# Sequence Changes in a Minibinder Against IscX

The target is the bacterial Fe-S assembly protein IscX, and the binder is a 78-residue minibinder whose starting sequence is the first incumbent.

Target sequence: MRELTWNNTDEIAWELADTYPDIDPLSLSFTRLREMVMALPDFSGTEEECSEGALESIQMVWCDEIR

Starting binder sequence: SRERERLREEARAAVEKAVGVFRERGVELSEEEKRALLRLGERYIRTLPPEDAILAFKAALRAYYKKVVAEHDAAQAQ

Structures and outcomes alike are computed, not measured: the effect of each sequence change is inferred from how a structure prediction model judges the interface.

## 1. Lys17Val

Lys17, in the binder's first helix, lies loosely near Asp10, Trp14, Val61 and Asp64 of the target. The substitution replaces its charged chain with a short hydrophobic one. The model says that Lys17Val greatly weakens the interface, and the starting design remains the incumbent. No reliable placement of Val17 emerges. A likely reason is the loss of positive charge beside two target acids.

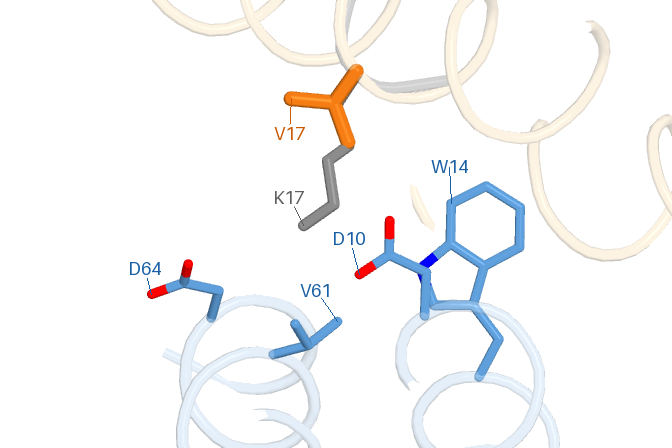
Close-up of Lys17Val laid onto the incumbent's pose, with the old side chain in gray, the new one in orange and the target's Asp10, Trp14, Val61 and Asp64 in blue. Here and below, any dashes link polar atoms that lie close in one sampled model; some don't hold up in repeat predictions, and the text doesn't count them.

## 2. Leu55Asp

Leu55, in the binder's third helix, packs against the target's Ile66 and Arg67. The substitution puts a negative charge there. Versus the incumbent, Leu55Asp is predicted to bind far worse, and it is not kept. The modelled pose is not trustworthy enough to assign contacts to Asp55. Although Asp could in principle pair with Arg67, it probably makes a poor neighbor for the hydrophobic Ile66.

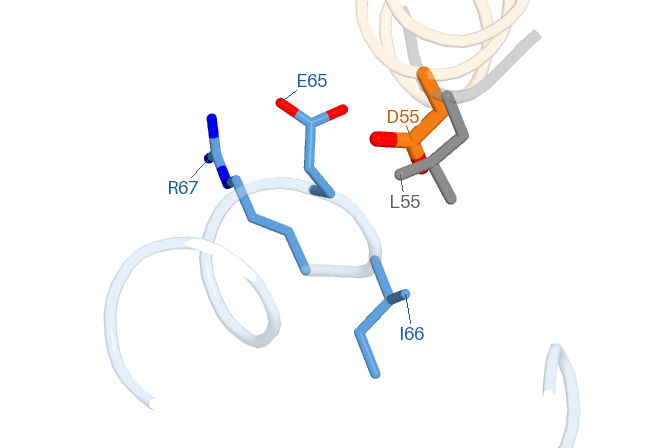
Close-up of Leu55Asp with the target's Glu65, Ile66 and Arg67.

## 3. Leu55Arg and Arg62His

This step again changes Leu55, which touches the target's Ile66 and Arg67, together with Arg62 in the same helix. Arg62 packs on the target's Trp14 and Asp18 and forms salt bridges with Asp18 and Glu65. For binding to the target, the pair is predicted to be harmful, and the incumbent stands. Arg55 now hydrogen-bonds to the backbone of the target's Pro21, while His62 packs on Trp14, Asp18 and Glu65 and hydrogen-bonds to both acids. Losing the leucine packing and the salt bridges may both contribute; the step cannot separate them.

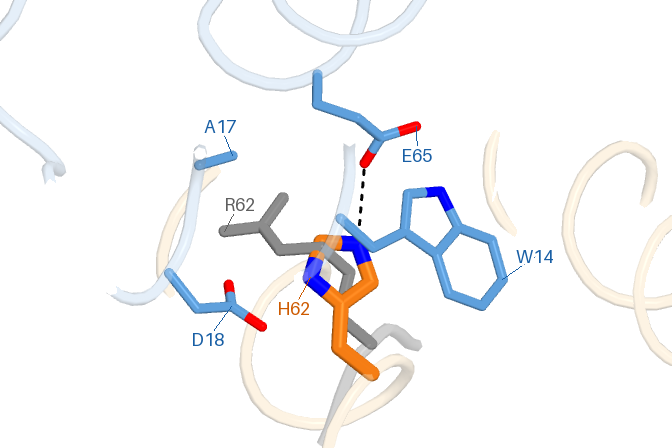
Close-up of Arg62His with the target's Trp14, Ala17, Asp18 and Glu65.

## 4. Lys17Phe

Lys17 is revisited, this time with a large aromatic replacement. The lysine still sits lightly near the target's Asp10, Trp14, Val61 and Asp64. The effect of Lys17Phe on target engagement is predicted to be a large reduction relative to the incumbent, which is retained. Phe17 has no dependable modelled position. Like valine, phenylalanine lacks the positive charge, which is the simplest inference for both results.

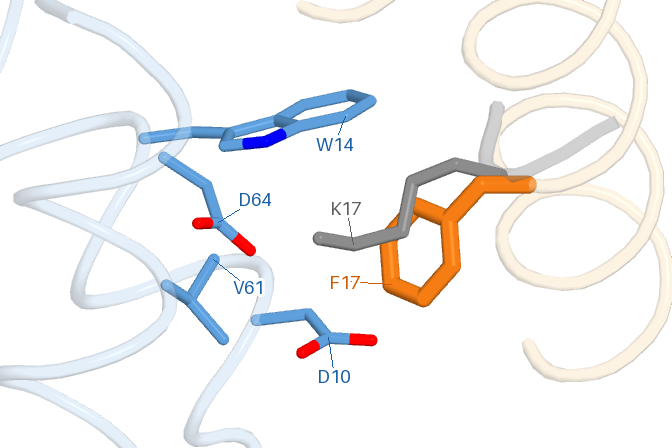
Close-up of Lys17Phe laid onto the incumbent's pose, with the target's Asp10, Trp14, Val61 and Asp64.

## 5. Arg62Asn

Arg62 is now changed alone, to a shorter, neutral side chain. In the incumbent it packs on the target's Trp14 and Asp18 and bridges Asp18 and Glu65. The model says that Arg62Asn severely weakens the interface, so arginine is kept. The prediction does not settle on a credible pose. Asparagine can form hydrogen bonds but not salt bridges, and it is probably too small to replace the arginine's packing.

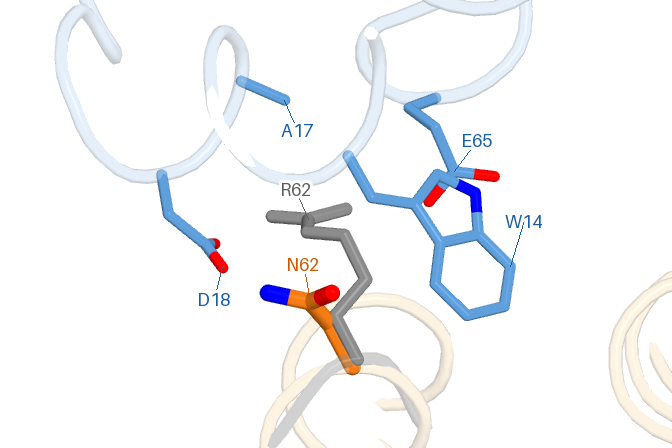
Close-up of Arg62Asn laid onto the incumbent's pose, with the target's Trp14, Ala17, Asp18 and Glu65.

## 6. Asp73Arg

Asp73, late in the binder's third helix, has only a slight contact with the target's Arg2. The substitution reverses its charge and lengthens the side chain. Versus the incumbent, Asp73Arg is predicted to bind better, and it is carried forward. Arg73 hydrogen-bonds to the backbone of the target's Met1. Elsewhere, the binder's Arg25 gains a hydrogen bond to the backbone of Glu3 but loses its packing on Arg2. The greater reach of arginine plausibly matters more here than the lost attraction between Asp73 and Arg2.

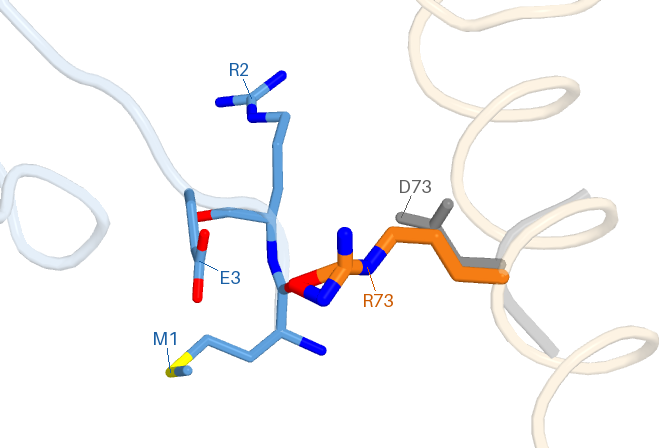
Close-up of Asp73Arg with the target's Met1, Arg2 and Glu3.

## 7. Val21Gln, Tyr65Leu and Lys66Phe

Three contact residues change together. In the first helix, Val21 packs on the target's Asp10, Glu11 and Trp14. In the third, Tyr65 packs on Glu11 and Trp14 and hydrogen-bonds to Glu11, while Lys66 forms salt bridges with Glu15 and Asp18. For binding to the target, the combination is predicted to be strongly harmful, and none of it is adopted. No contacts can be assigned with confidence. The set removes an aromatic ring and a positive charge, but the individual contributions remain unknown.

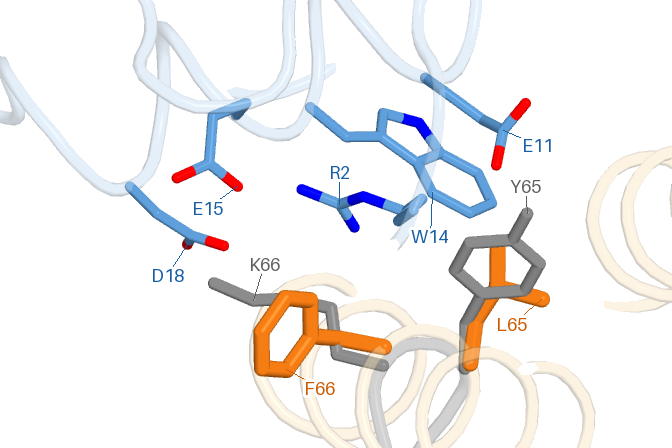
Close-up of Lys66Phe and Tyr65Leu laid onto the incumbent's pose, with the target's Arg2, Glu11, Trp14, Glu15 and Asp18.

## 8. Arg25Leu, Lys58Met and Arg73Gln

Each substitution removes a positive charge. Arg25, in the first helix, has a salt bridge with the target's Glu11 and a hydrogen bond to the backbone of Glu3. In the third helix, Lys58 packs on Glu65 and hydrogen-bonds to the backbone of Asp64, and Arg73 hydrogen-bonds to the backbone of Met1. The combined effect on target engagement is predicted to be much reduced relative to the incumbent, which is unchanged. The new side chains have no reliable pose. Loss of charge against an acidic surface is a reasonable shared explanation, though no single change can be blamed.

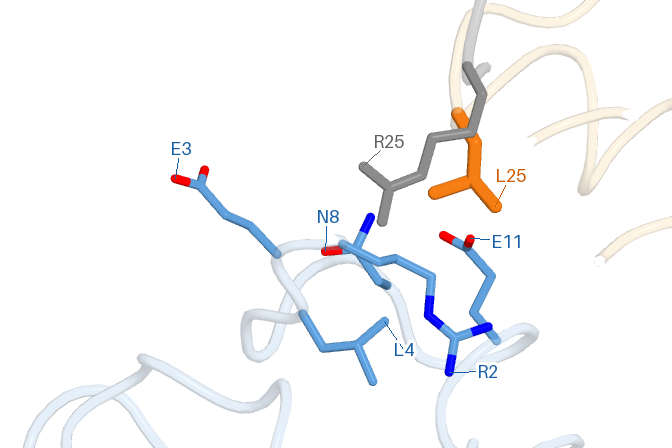
Close-up of Arg25Leu laid onto the incumbent's pose, with the target's Arg2, Glu3, Leu4, Asn8 and Glu11.

## 9. Val21Leu, Glu24His and Tyr65Phe

Val21 packs on the target's Asp10, Glu11 and Trp14; Glu24, in the same helix, has no steady target contact; Tyr65 packs on Glu11 and Trp14 and hydrogen-bonds to Glu11. The model says that this trio strengthens the interface, and all three substitutions are carried forward. Leu21 and Phe65 keep the packing of their predecessors, while His24 only grazes the target's Asn7 and Asn8. Phenylalanine gives up the hydrogen bond to Glu11, so that bond appears dispensable in this combination. Which change helps is unresolved.

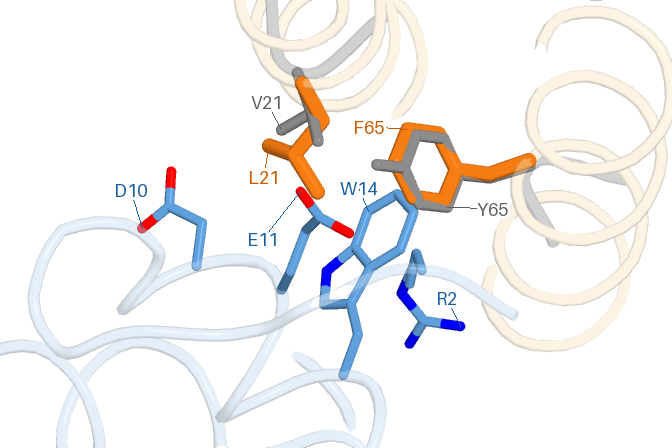
Close-up of Val21Leu and Tyr65Phe with the target's Arg2, Asp10, Glu11 and Trp14.

## 10. His24Ser, Lys58Asn and Arg62Tyr

His24 has its light contact with the target's Asn7 and Asn8. Lys58 packs on Glu65 and hydrogen-bonds to the backbone of Asp64; Arg62 packs on Trp14 and Asp18 and bridges Asp18 and Glu65. Versus the incumbent, the triple change is predicted to bind far worse, and it is dropped. The model offers no confident arrangement for the new residues. Removing two positive charges near target acids is a probable cause, but their shares cannot be divided.

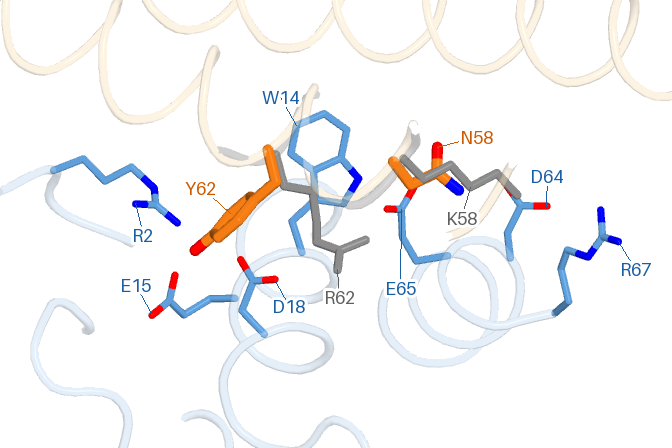
Close-up of Arg62Tyr and Lys58Asn laid onto the incumbent's pose, with the target's Arg2, Trp14, Glu15, Asp18, Asp64, Glu65 and Arg67.

## 11. His24Glu and Glu51Arg

His24Glu restores the starting residue at a position that touches the target's Asn7 and Asn8 only lightly. Glu51, in the third helix, has no steady target contact. For binding to the target, the pair is predicted to be beneficial, and both substitutions are carried forward. Yet Glu24 lies near the like-charged Glu11, Arg51 still makes no steady contact, and the binder's Lys66 loses its salt bridge with Asp18. The contacts therefore do not explain the gain.

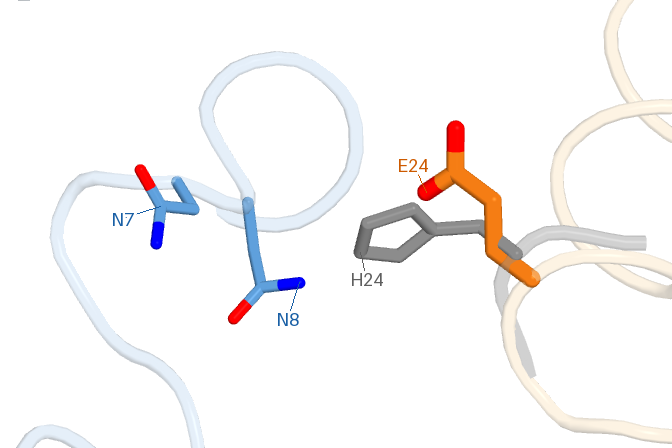
Close-up of His24Glu with the target's Asn7 and Asn8.

## 12. Ala14Leu

Ala14, in the binder's first helix, makes no steady contact with the target. The substitution enlarges a hydrophobic side chain. The effect of Ala14Leu on target engagement is predicted to be improved relative to the incumbent, and leucine is carried forward. Leu14 does not touch the target either. Elsewhere, Leu55 gains packing on Arg67 and Lys58 a hydrogen bond to its backbone, while Lys17 loses packing on Trp14 and Leu21 on Glu11. Any benefit is presumably indirect; these mixed changes do not establish how it arises.

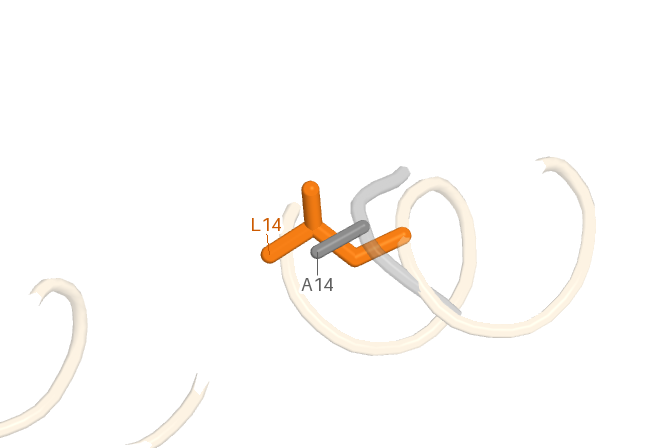
Close-up of Ala14Leu, with no target residue close enough to be drawn.

## 13. Leu21Val, Arg25Phe and Lys58Phe

Leu21 packs on the target's Asp10 and Trp14. Arg25 packs on Arg2 despite their like charges, bridges Glu11 and hydrogen-bonds to the backbone of Glu3. Lys58 packs on Glu65 and hydrogen-bonds to the backbones of Asp64 and Arg67. The model says that the three substitutions together greatly weaken the interface, and the incumbent is retained. Their poses are too uncertain to interpret. Two aromatic rings replace two positive charges, a likely mismatch with nearby acids, but the step isolates neither.

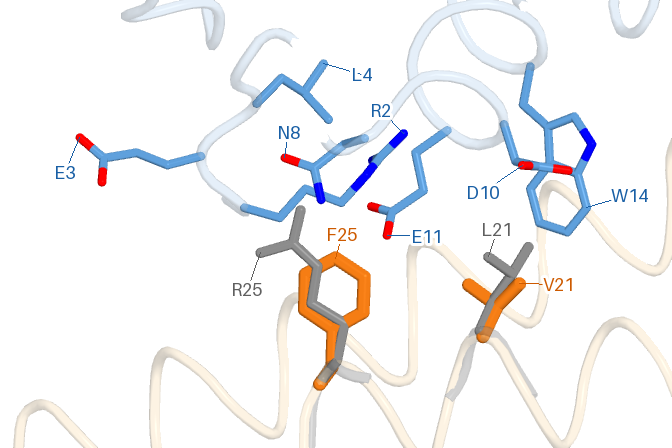
Close-up of Arg25Phe and Leu21Val laid onto the incumbent's pose, with the target's Arg2, Glu3, Leu4, Asn8, Asp10, Glu11 and Trp14.

## 14. Phe65Lys

Phe65 packs on the target's Glu11 and Trp14. The substitution exchanges its aromatic ring for a flexible, charged chain. Versus the incumbent, Phe65Lys is predicted to bind far worse, and phenylalanine stays. Lys65 still packs on Trp14 and gains a salt bridge with the target's Glu65, but the whole pose shifts. Arg25 gains a salt bridge with Asp10 and Arg62 new packing on Ala17 and Glu65; Lys17 loses its salt bridge with Asp10, Leu21 its packing there, and Arg25 its hydrogen bond to the backbone of Glu3. Apparently, added charge does not compensate for the lost aromatic ring.

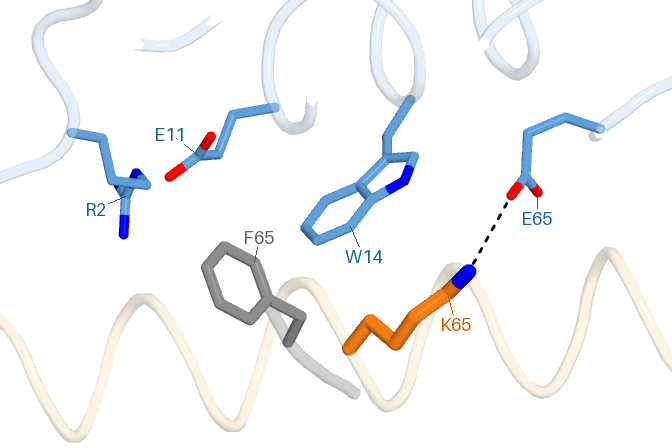
Close-up of Phe65Lys with the target's Arg2, Glu11, Trp14 and Glu65.

## 15. Arg25Gln

Arg25 is changed alone. It packs on the target's Arg2, bridges Glu11 and hydrogen-bonds to the backbone of Glu3. For binding to the target, Arg25Gln is predicted to be strongly harmful, and arginine is kept. Gln25 retains only a hydrogen bond to Glu11. Elsewhere, Arg62 loses packing on Asp18 and Arg73 its hydrogen bond to the backbone of Met1. A neutral side chain cannot form the salt bridge, which probably accounts for part of the loss.

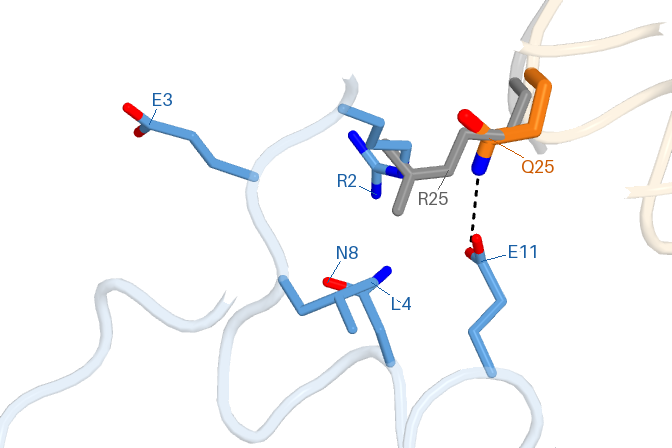
Close-up of Arg25Gln with the target's Arg2, Glu3, Leu4, Asn8 and Glu11.

## 16. Lys66Leu

Lys66, in the third helix, forms a salt bridge with the target's Glu15. The substitution leaves a neutral, hydrophobic chain. The effect of Lys66Leu on target engagement is predicted to be a large reduction relative to the incumbent, and it is rejected. Leu66 has no well-defined modelled pose. The missing charge opposite Glu15 is the most direct inference.

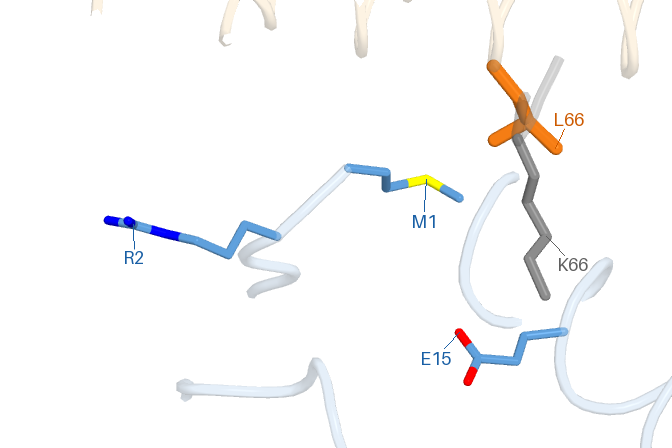
Close-up of Lys66Leu with the target's Met1, Arg2 and Glu15.

## The resulting design

The overall best is the design reached with Ala14Leu. It differs from the start by Ala14Leu, Val21Leu, Glu51Arg, Tyr65Phe and Asp73Arg, and it is predicted to bind far better.

Final binder sequence: SRERERLREEARALVEKAVGLFRERGVELSEEEKRALLRLGERYIRTLPPRDAILAFKAALRAYFKKVVAEHRAAQAQ

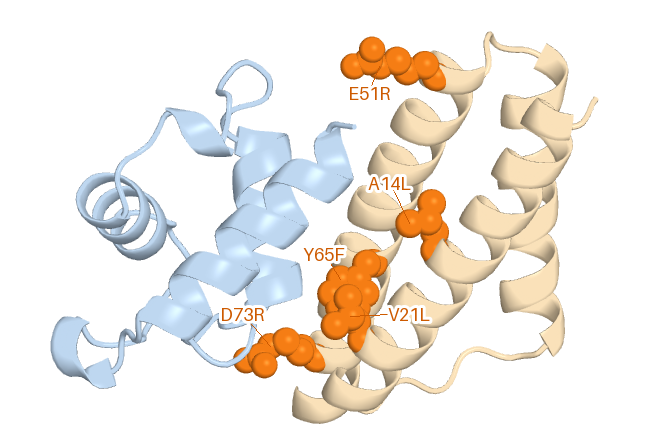
The whole final complex, with the target in pale blue, the binder in pale orange and the side chains that differ from the start as orange spheres.

## What this target wants from a binder

The predictions favor a binder that sets positive charges around a small hydrophobic and aromatic center. Lysine at 17 and 66 and arginine at 25 and 62 face target acids, and at each position a neutral replacement made alone is predicted to be far worse. Lys58 probably belongs with them, but it changes only in failing combinations.

At the center, position 65 calls for an aromatic residue against the target's Trp14: tyrosine and phenylalanine both serve, whereas lysine does not. Position 21 accepts valine or leucine, while glutamine appears only in a failing trio. Leu55 suits the patch formed by Ile66 and Arg67, where aspartate is strongly disfavored; arginine there is tested only alongside a change at 62.

At the edge, arginine at 73 is favored over aspartate and reaches the target's first residue. Leucine at 14 also helps without touching the target, and arginine at 51 belongs to a favorable pair, so residues outside the interface deserve attention even when their role is unclear. Above all, the predictions advise against trading the interface's positive charges for neutral side chains, or its aromatic residue for a charged one.